# Replacing nanobody residues against RNA polymerase subunit H

The target is archaeal DNA-directed RNA polymerase subunit H.

Target sequence: MPDKKAPEHELIPEHSIISKKEGEEILSTYKVSRLQIPKIKAKDAALDGMGAKAGDIVKVTRADGSVNYRLVV

Starting nanobody, numbered sequentially rather than by an antibody scheme: QVQLQESGGGLVQAGGSLRLSCAASGRIDSIVSMAWFRQTPGKEREFVAAINWSDGDTLYADSVKGRLTISRGNAKNTVSLQMNVLKPDDTAVYYCAALVIADGQLNLYWGQGTQVTVSS

Computed backbone of the complex, before any changes:
């Protein structure tokens, strides 16, 4: 009877920490500075269990396939 | 909800020129960067050029340096790609991409693509 994971998974976009190399490629490709990336705190509940550290870039993929980025602080 | 619409594609003879445009519309807090990519059937999407919206700094793929120029267009939220001395190898679907602040988030959007065909 525990089906809370399915509703919770559907309501929370997929978060992943991209590698330092991949993050630098995105910033350099699009000519974007880290100052232009919206921030998320390392202890934010959305990042629980991911081992996120200040300086990491989090890629958020939504159910419709759209992508956004946050900088961990 | 942000939409990107490319225009200006078509058929051109080798050595010719085309100018592509891409307009971003919808709920946009600010544009951070706009870019062009291209894709041929059976290959991965390839970076062409990018421009930072605040300082105008640009980056080009080596294969297009000196022939293609990215710039901000005359209309608001518009980027252009001036394509000169076109080669058959430039034949591809050209996609506009944009990094946009919308709803306080940095989002990546893609256009639907515009076909460029360079005949010999």
């Amino acid at each position: 009877m525990p089906d809370k994971k399915a509703p919770e998974h559907e309501l929370i976009p997929e978060h992943s920490i991209i590698s330092k190399k991949e993050g630098e490629e995105i910033l350099s490709t699009y000519k974007v500075s880290r100052l232009q990336i919206p921030k998320i705190k390392a202890k934010d509940a959305a990042l629980d269990g991911m081992g996120a550290k200040a300086g990491d870039i989090v890629k958020v993929t939504r159910a419709d396939g759209s992508v956004n980025y946050r900088l961990v602080v | 909800q942000v939409q990107l619409q490319e225009s200006g594609g078509g058929l051109v003879q080798a050595g010719g020129s085309l100018r592509l445009s891409c307009a971003a519309s919808g709920r946009i807090d600010s544009i951070v960067s706009m870019a062009w990519f291209r894709q041929t059937p059976g290959k991965e999407r390839e970076f062409v050029a990018a421009i930072n919206w605040s300082d105008g700094d640009t980056l080009y793929a080596d294969s297009v340096k000196g022939r293609l120029t990215i710039s901000r267009g005359n209309a608001k939220n518009t980027v252009s790609l001036q394509m000169n001395v076109l080669k058959p190898d430039d034949t591809a679907v050209y996609y506009c991409a944009a990094l946009v602040i919308a709803d306080g988030q940095l989002n990546l959007y893609w256009g639907q693509g515009t076909q460029v065909t360079v005949s010999s």

Every structure and binding outcome here comes from computation rather than experiment.

## Ala50 to Leu

The binder's Ala50, in CDR2, rests against target Tyr30. Does replacing it with Leu improve predicted binding?

No, it makes it worse, and the starting design remains the incumbent. The mutant cannot be placed reliably on the target, perhaps because leucine needs more room than Tyr30 leaves.

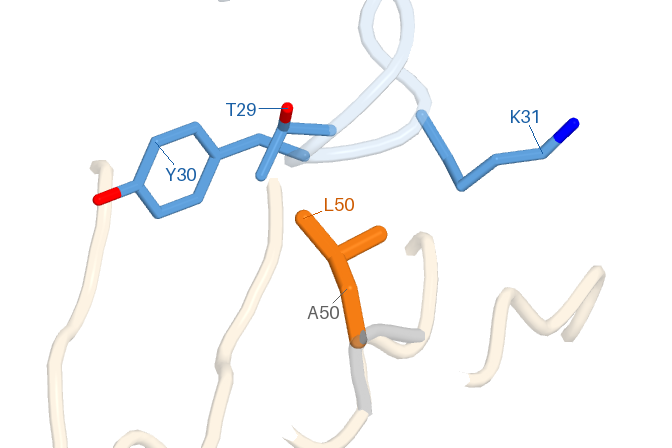
Ala50 to Leu, overlaid on the incumbent's pose, with the old side chain gray, the new one orange, and target Thr29, Tyr30 and Lys31 blue. The close-ups each come from a single predicted structure, whose polar contacts are dashed; only those that persist from model to model count as bonds in the text.

## Ser33 to Gly and Thr58 to Ala

In CDR1, binder Ser33 lies against target Tyr30 and hydrogen-bonds to its backbone, while CDR2's Thr58 grazes target Lys31. Does a mutant with Gly33 and Ala58 enhance binding?

No, predicted binding falls, and no dependable pose emerges. Losing the serine hydroxyl is a plausible cause, though the two replacements are not separated.

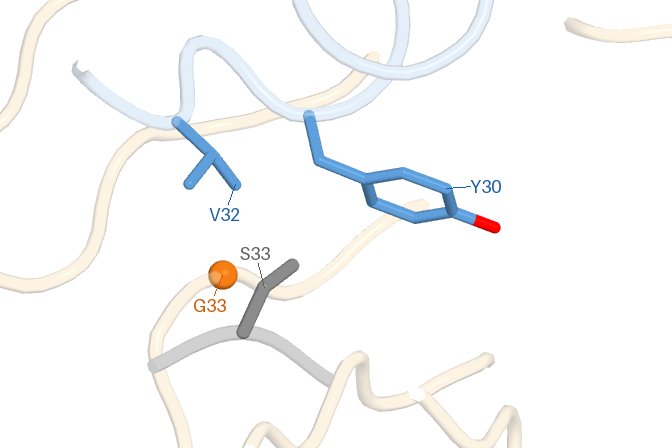
Ser33 to Gly, with target Tyr30 and Val32.

## Ala102 to Ile

Binder Ala102, in CDR3, makes no lasting contact with the target. Would skipping its replacement with Ile mean missing a better binder?

No, predicted binding is about the same, so the incumbent stays. Isoleucine finds no steady partner either, which suggests that its extra hydrophobic surface goes unused.

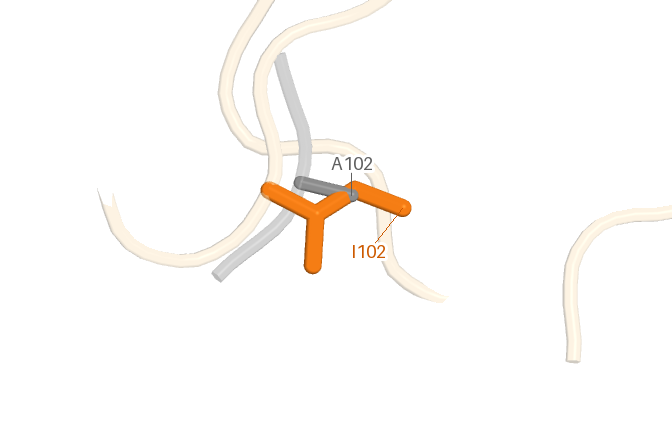
Ala102 to Ile, with no target residue near enough to draw.

## Ser30 to Gly and Asp55 to Ser

Neither Ser30 in the binder's CDR1 nor Asp55 in its CDR2 touches the target consistently. Do Gly30 and Ser55 improve binding?

Yes, predicted binding improves, and this mutant becomes the incumbent. The contacts change elsewhere: binder Gln105 now meets target Arg70, binder Leu106 shifts its packing from target Pro38 to Tyr69, and binder Asp57 loses its salt bridge and packing with target Lys31. The loops may settle differently, but neither replacement can be credited alone.

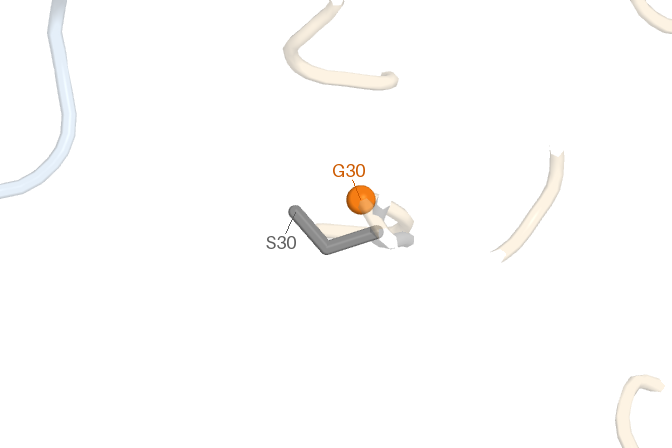
Ser30 to Gly, with no target residue close enough to show.

## Ser33 to Thr

Binder Ser33 touches target Tyr30 and bonds to its backbone. Does the Thr mutant, which keeps a hydroxyl, enhance binding?

No, it sharply reduces predicted binding and leaves the pose uncertain. Threonine's added methyl group may be awkward in so close a fit.

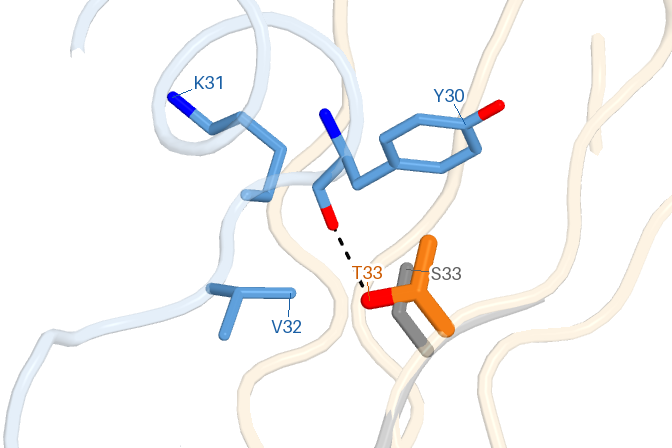
Ser33 to Thr, with target Tyr30, Lys31 and Val32.

## Ser33 to Asp and Ala50 to Met

Binder Ser33 and Ala50 both border target Tyr30. Would leaving out the mutant with Asp33 and Met50 cost us a better binder?

No, predicted binding declines steeply, with no convincing pose. A partly buried charge, a long side chain in a small space, or both could be responsible.

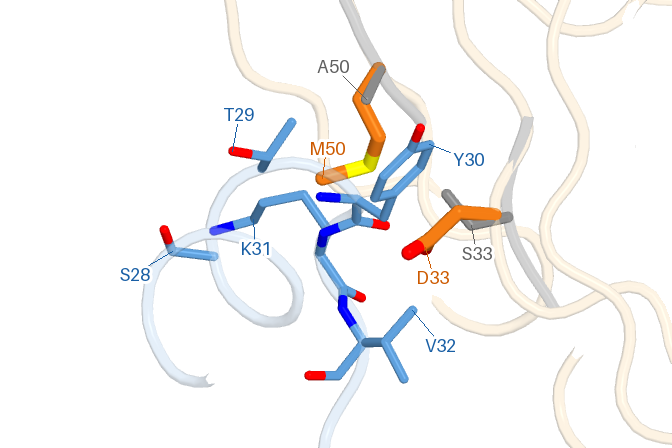
Ser33 to Asp and Ala50 to Met, overlaid on the incumbent's pose, with target Ser28 through Val32.

## Ser54 to Leu

Binder Ser54, in CDR2, only brushes target Gln36. Does Leu here improve binding?

No, the prediction worsens. Leucine makes no stable contact, and binder Gln105 stops packing against target Arg70. A polar residue probably suits this edge of the interface better than an unburied hydrophobic one.

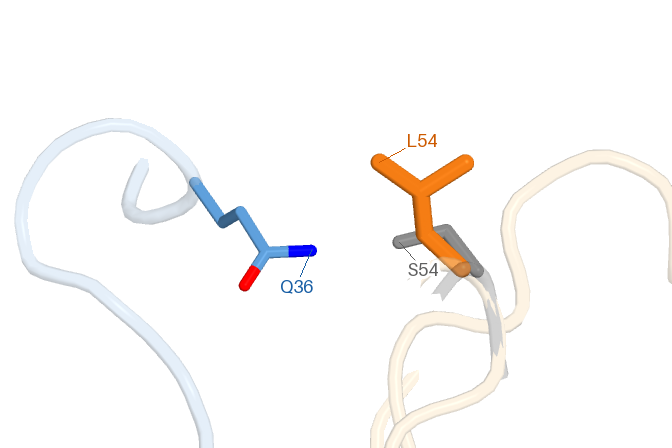
Ser54 to Leu, with target Gln36.

## Gly104 to Phe and Leu106 to Thr

In CDR3, binder Gly104 skims target Pro38 and Arg70, while binder Leu106 lies against target Tyr69 and pairs with it backbone to backbone. Do Phe104 and Thr106 enhance binding?

No, modelled binding is much weaker, and the mutant has no clear placement. Phenylalanine may restrict the loop, or threonine may cover Tyr69 too poorly.

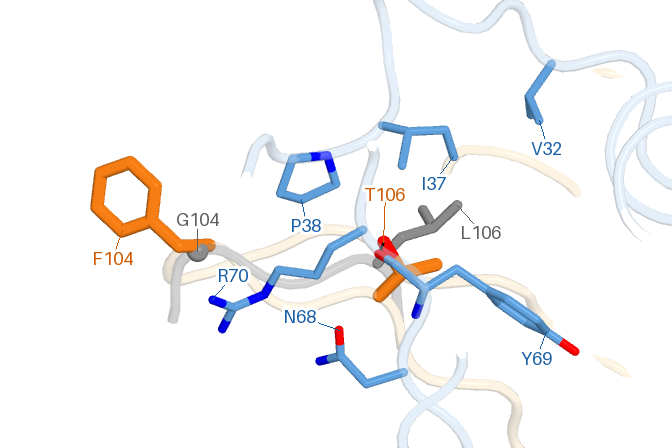
Gly104 to Phe and Leu106 to Thr, with target residues including Pro38, Tyr69 and Arg70.

## Leu99 to Ile and Gly104 to Arg

Binder Leu99, in CDR3, touches both Tyr30 and Tyr69 of the target, and binder Gly104 just reaches target Pro38 and Arg70. Would dropping the mutant with Ile99 and Arg104 mean missing an improvement?

No, it is predicted to bind far worse, without a trustworthy pose. Isoleucine's branching may fit badly, and the new arginine could repel target Arg70.

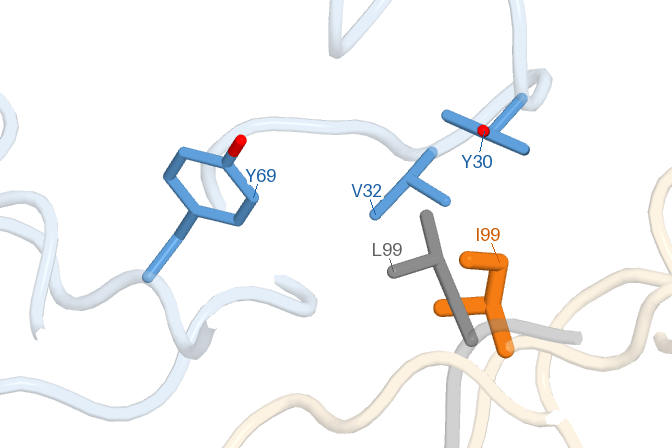
Leu99 to Ile, with target Tyr30, Val32 and Tyr69.

## Gln105 to Ala

Binder Gln105, in CDR3, hydrogen-bonds to target Asn68 and leans on both it and Arg70. Does trimming it to Ala improve binding?

Yes, computed binding improves, and Ala105 joins the incumbent. Alanine keeps only the packing against Asn68, and binder Leu99 loses touch with target Tyr69. These losses do not explain the gain, though holding a flexible glutamine in place may have cost more than its hydrogen bond returned.

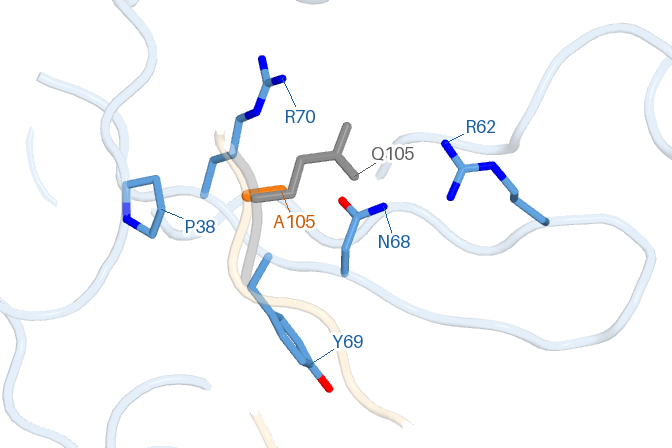
Gln105 to Ala, with target residues including Arg62, Asn68 and Arg70.

## Leu99 to Ile

Binder Leu99 now packs against target Tyr30 alone. Does the Ile mutant enhance binding?

No, it greatly reduces predicted binding. Isoleucine still reaches Tyr30, so the contacts offer no explanation. Because the two residues are isomers, shape is the likely issue: isoleucine branches right beside the backbone.

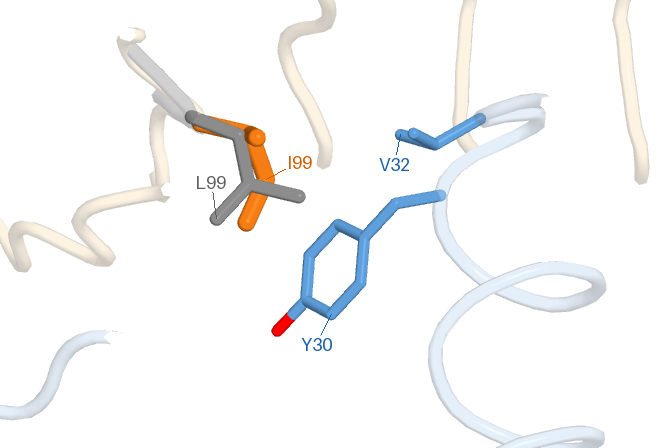
Leu99 to Ile, with target Tyr30 and Val32.

## Ile101 to Trp and Ala105 to Ile

In the binder's CDR3, Ile101 sits against target Pro38 and Ala105 against target Asn68. Would passing over Trp101 with Ile105 mean missing a better binder?

No, expected binding drops heavily, and the pose is unresolved. Both replacements add bulk, so either could push the loop off the target.

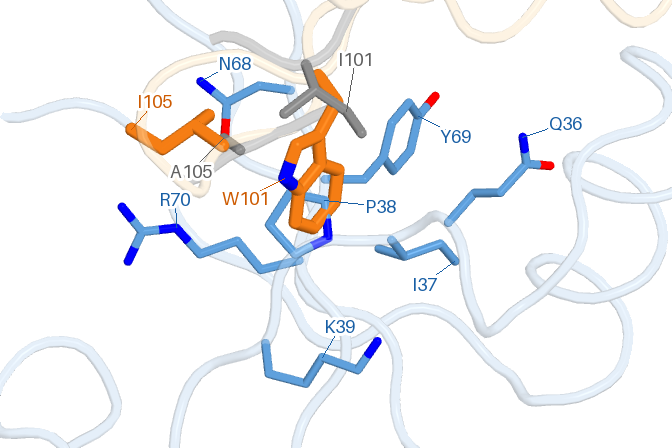
Ile101 to Trp and Ala105 to Ile, overlaid on the incumbent's pose, with target residues including Pro38 and Asn68.

## Val32 to Tyr and Leu99 to Phe

The binder's Val32, in CDR1, contacts the target's own Val32 and Gln36, while binder Leu99 meets target Tyr30. Do Tyr32 and Phe99 improve binding?

No, they make predicted binding far worse, and no reliable complex appears. This patch may lack room for one or both rings.

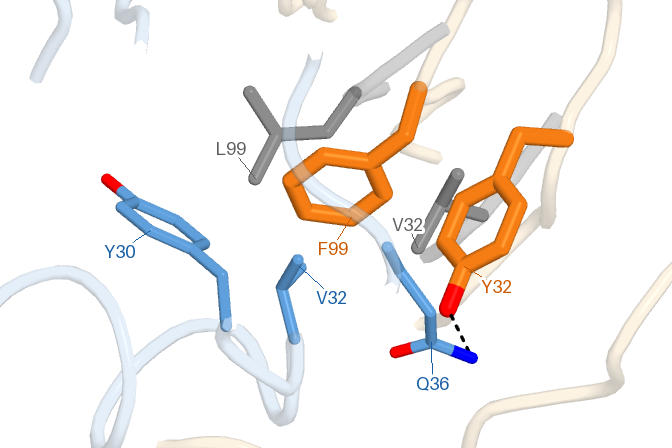
Val32 to Tyr and Leu99 to Phe, with target Tyr30, Val32 and Gln36.

## Ala97 to Val and Val100 to Ile

In CDR3, binder Ala97 scarcely reaches target Tyr30, and binder Val100 has no regular target partner. Does the mutant with Val97 and Ile100 enhance binding?

Yes, it enhances predicted binding, and both replacements enter the incumbent. Val97 now packs against Tyr30, while Ile100 still lacks a steady contact. Filling a small gap beside the ring is an attractive explanation, but neither replacement is tested alone.

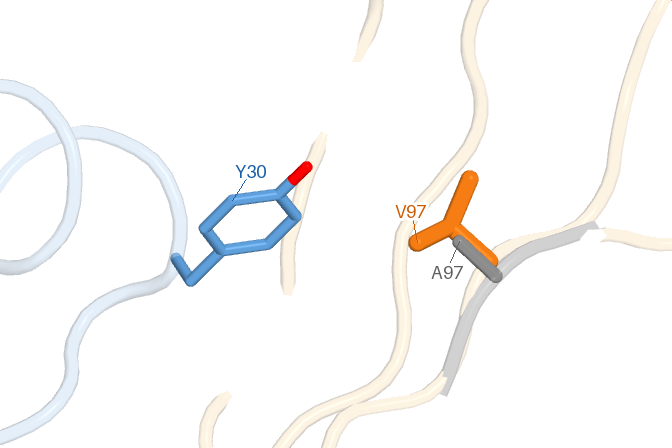
Ala97 to Val, with target Tyr30.

## Ala105 to Leu and Leu108 to Tyr

Binder Ala105 touches target Asn68. Further along CDR3, Leu108 contacts target Tyr30 and Tyr69 and shares a backbone hydrogen bond with target Val67. Would omitting Leu105 with Tyr108 cost us a better binder?

No, predicted binding is far poorer, with no settled pose. The new tyrosine may crowd the target's two rings, or leucine may be too large at 105.

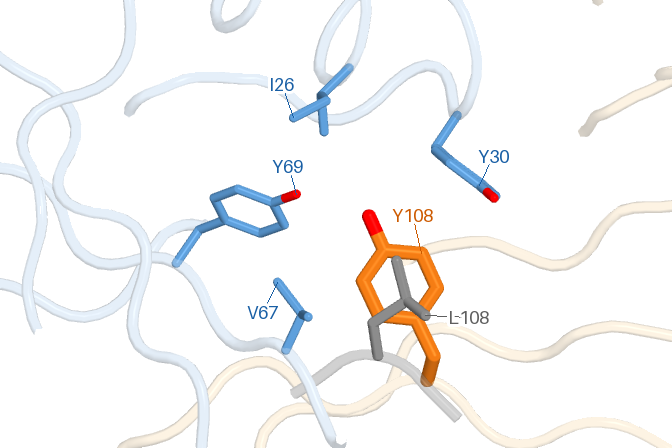
Leu108 to Tyr, with target Ile26, Tyr30, Val67 and Tyr69.

## Ser33 to Thr and Asn52 to Leu

Binder Ser33 bonds to the backbone of target Tyr30. CDR2's Asn52 rests on target Lys31 and hydrogen-bonds to its backbone and to target Gln36. Do Thr33 and Leu52 improve binding?

No, modelled binding is much worse. Thr33 keeps serine's contacts, but Leu52 retains only the packing. Binder Val32 also parts from target Val32 and Gln36, and binder Ala50 from target Tyr30. The lost hydrogen bonds probably matter, although Thr33 alone is already very damaging in an earlier incumbent.

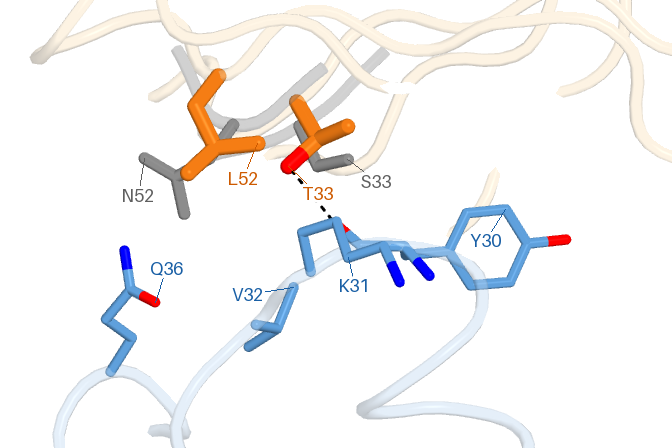
Ser33 to Thr and Asn52 to Leu, with target Tyr30, Lys31, Val32 and Gln36.

## Leu99 to Val

Binder Leu99 lies against target Tyr30. Does the smaller Val enhance binding?

No, it reduces predicted binding. Valine still meets Tyr30, but binder Ser33 no longer packs there, and target Val32 trades binder Val32 for binder Leu106. Like isoleucine, valine branches next to the backbone, a shape this position seems to disfavor.

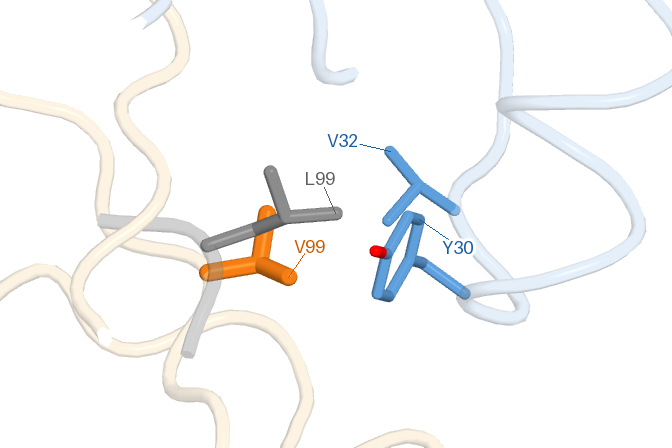
Leu99 to Val, with target Tyr30 and Val32.

## Asn107 to Ile

Binder Asn107, in CDR3, sits against target Asn68. Would skipping the Ile mutant mean missing a better binder?

No, computed binding declines sharply. Isoleucine keeps the same contact, leaving the cause unclear. A branched hydrophobic side chain may be a poor neighbor for the polar Asn68.

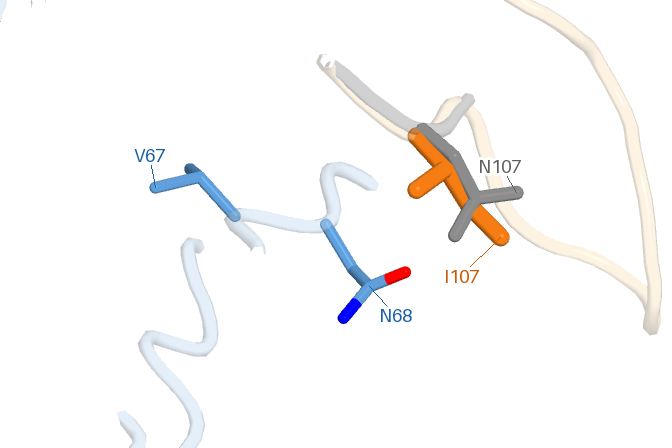
Asn107 to Ile, with target Val67 and Asn68.

## Ala50 to Asp and Ala105 to Phe

Binder Ala50 and Ala105 touch target Tyr30 and Asn68, respectively. Do Asp50 and Phe105 improve binding?

No, predicted binding is far worse, and the mutant cannot be positioned with confidence. Aspartate may bury a charge beside Tyr30, and phenylalanine may overfill the space by Asn68.

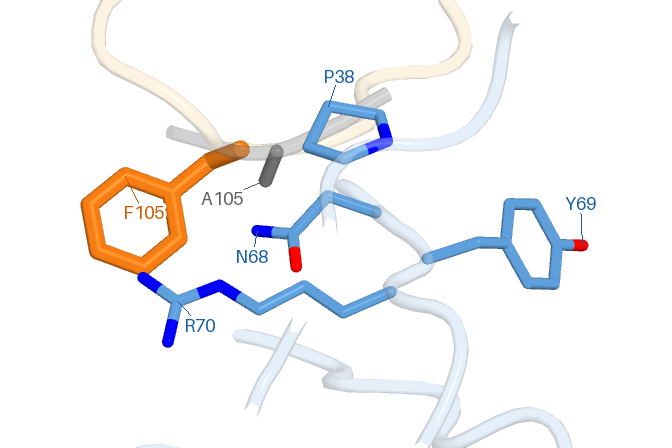
Ala105 to Phe, overlaid on the incumbent's pose, with target Pro38, Asn68, Tyr69 and Arg70.

## What this target wants from a binder

The best design carries Ser30 to Gly, Asp55 to Ser, Ala97 to Val, Val100 to Ile and Gln105 to Ala. It is predicted to bind far better than the start, through a confidently modelled interface.

Final sequence: QVQLQESGGGLVQAGGSLRLSCAASGRIDGIVSMAWFRQTPGKEREFVAAINWSSGDTLYADSVKGRLTISRGNAKNTVSLQMNVLKPDDTAVYYCVALIIADGALNLYWGQGTQVTVSS

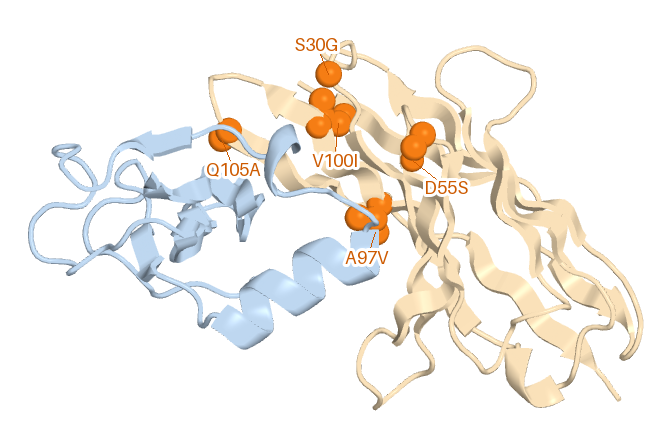
The final complex, with the target pale blue, the binder pale orange and the replaced side chains as orange spheres.

The predictions favor a snug pocket around target Tyr30, lined by binder Ser33, Ala35, Phe37, Ala50, Val97, Leu99 and Leu108. They prefer serine's small hydroxyl-bearing side chain at 33, alanine at 50 and leucine at 99. Nearby, binder Asn52 supplies hydrogen bonds to target Lys31 and Gln36, while binder Val32, Phe47 and Leu59 add hydrophobic packing.

They also favor a CDR3 whose Leu106 and Leu108 pair with the backbone of target Tyr69 and Val67. Around that pairing, binder Ile101 covers target Pro38, the backbone of binder Gly104 bonds to target Arg70, and the binder's small Ala105 and polar Asn107 meet target Asn68.

Single replacements in the binder are predicted to weaken binding when they put a branch beside the backbone at 33, 99 or 107, or leucine at 50 or 54. Charges beside target Tyr30 and new aromatic rings at the interface also look unfavorable, though that evidence comes only from paired replacements.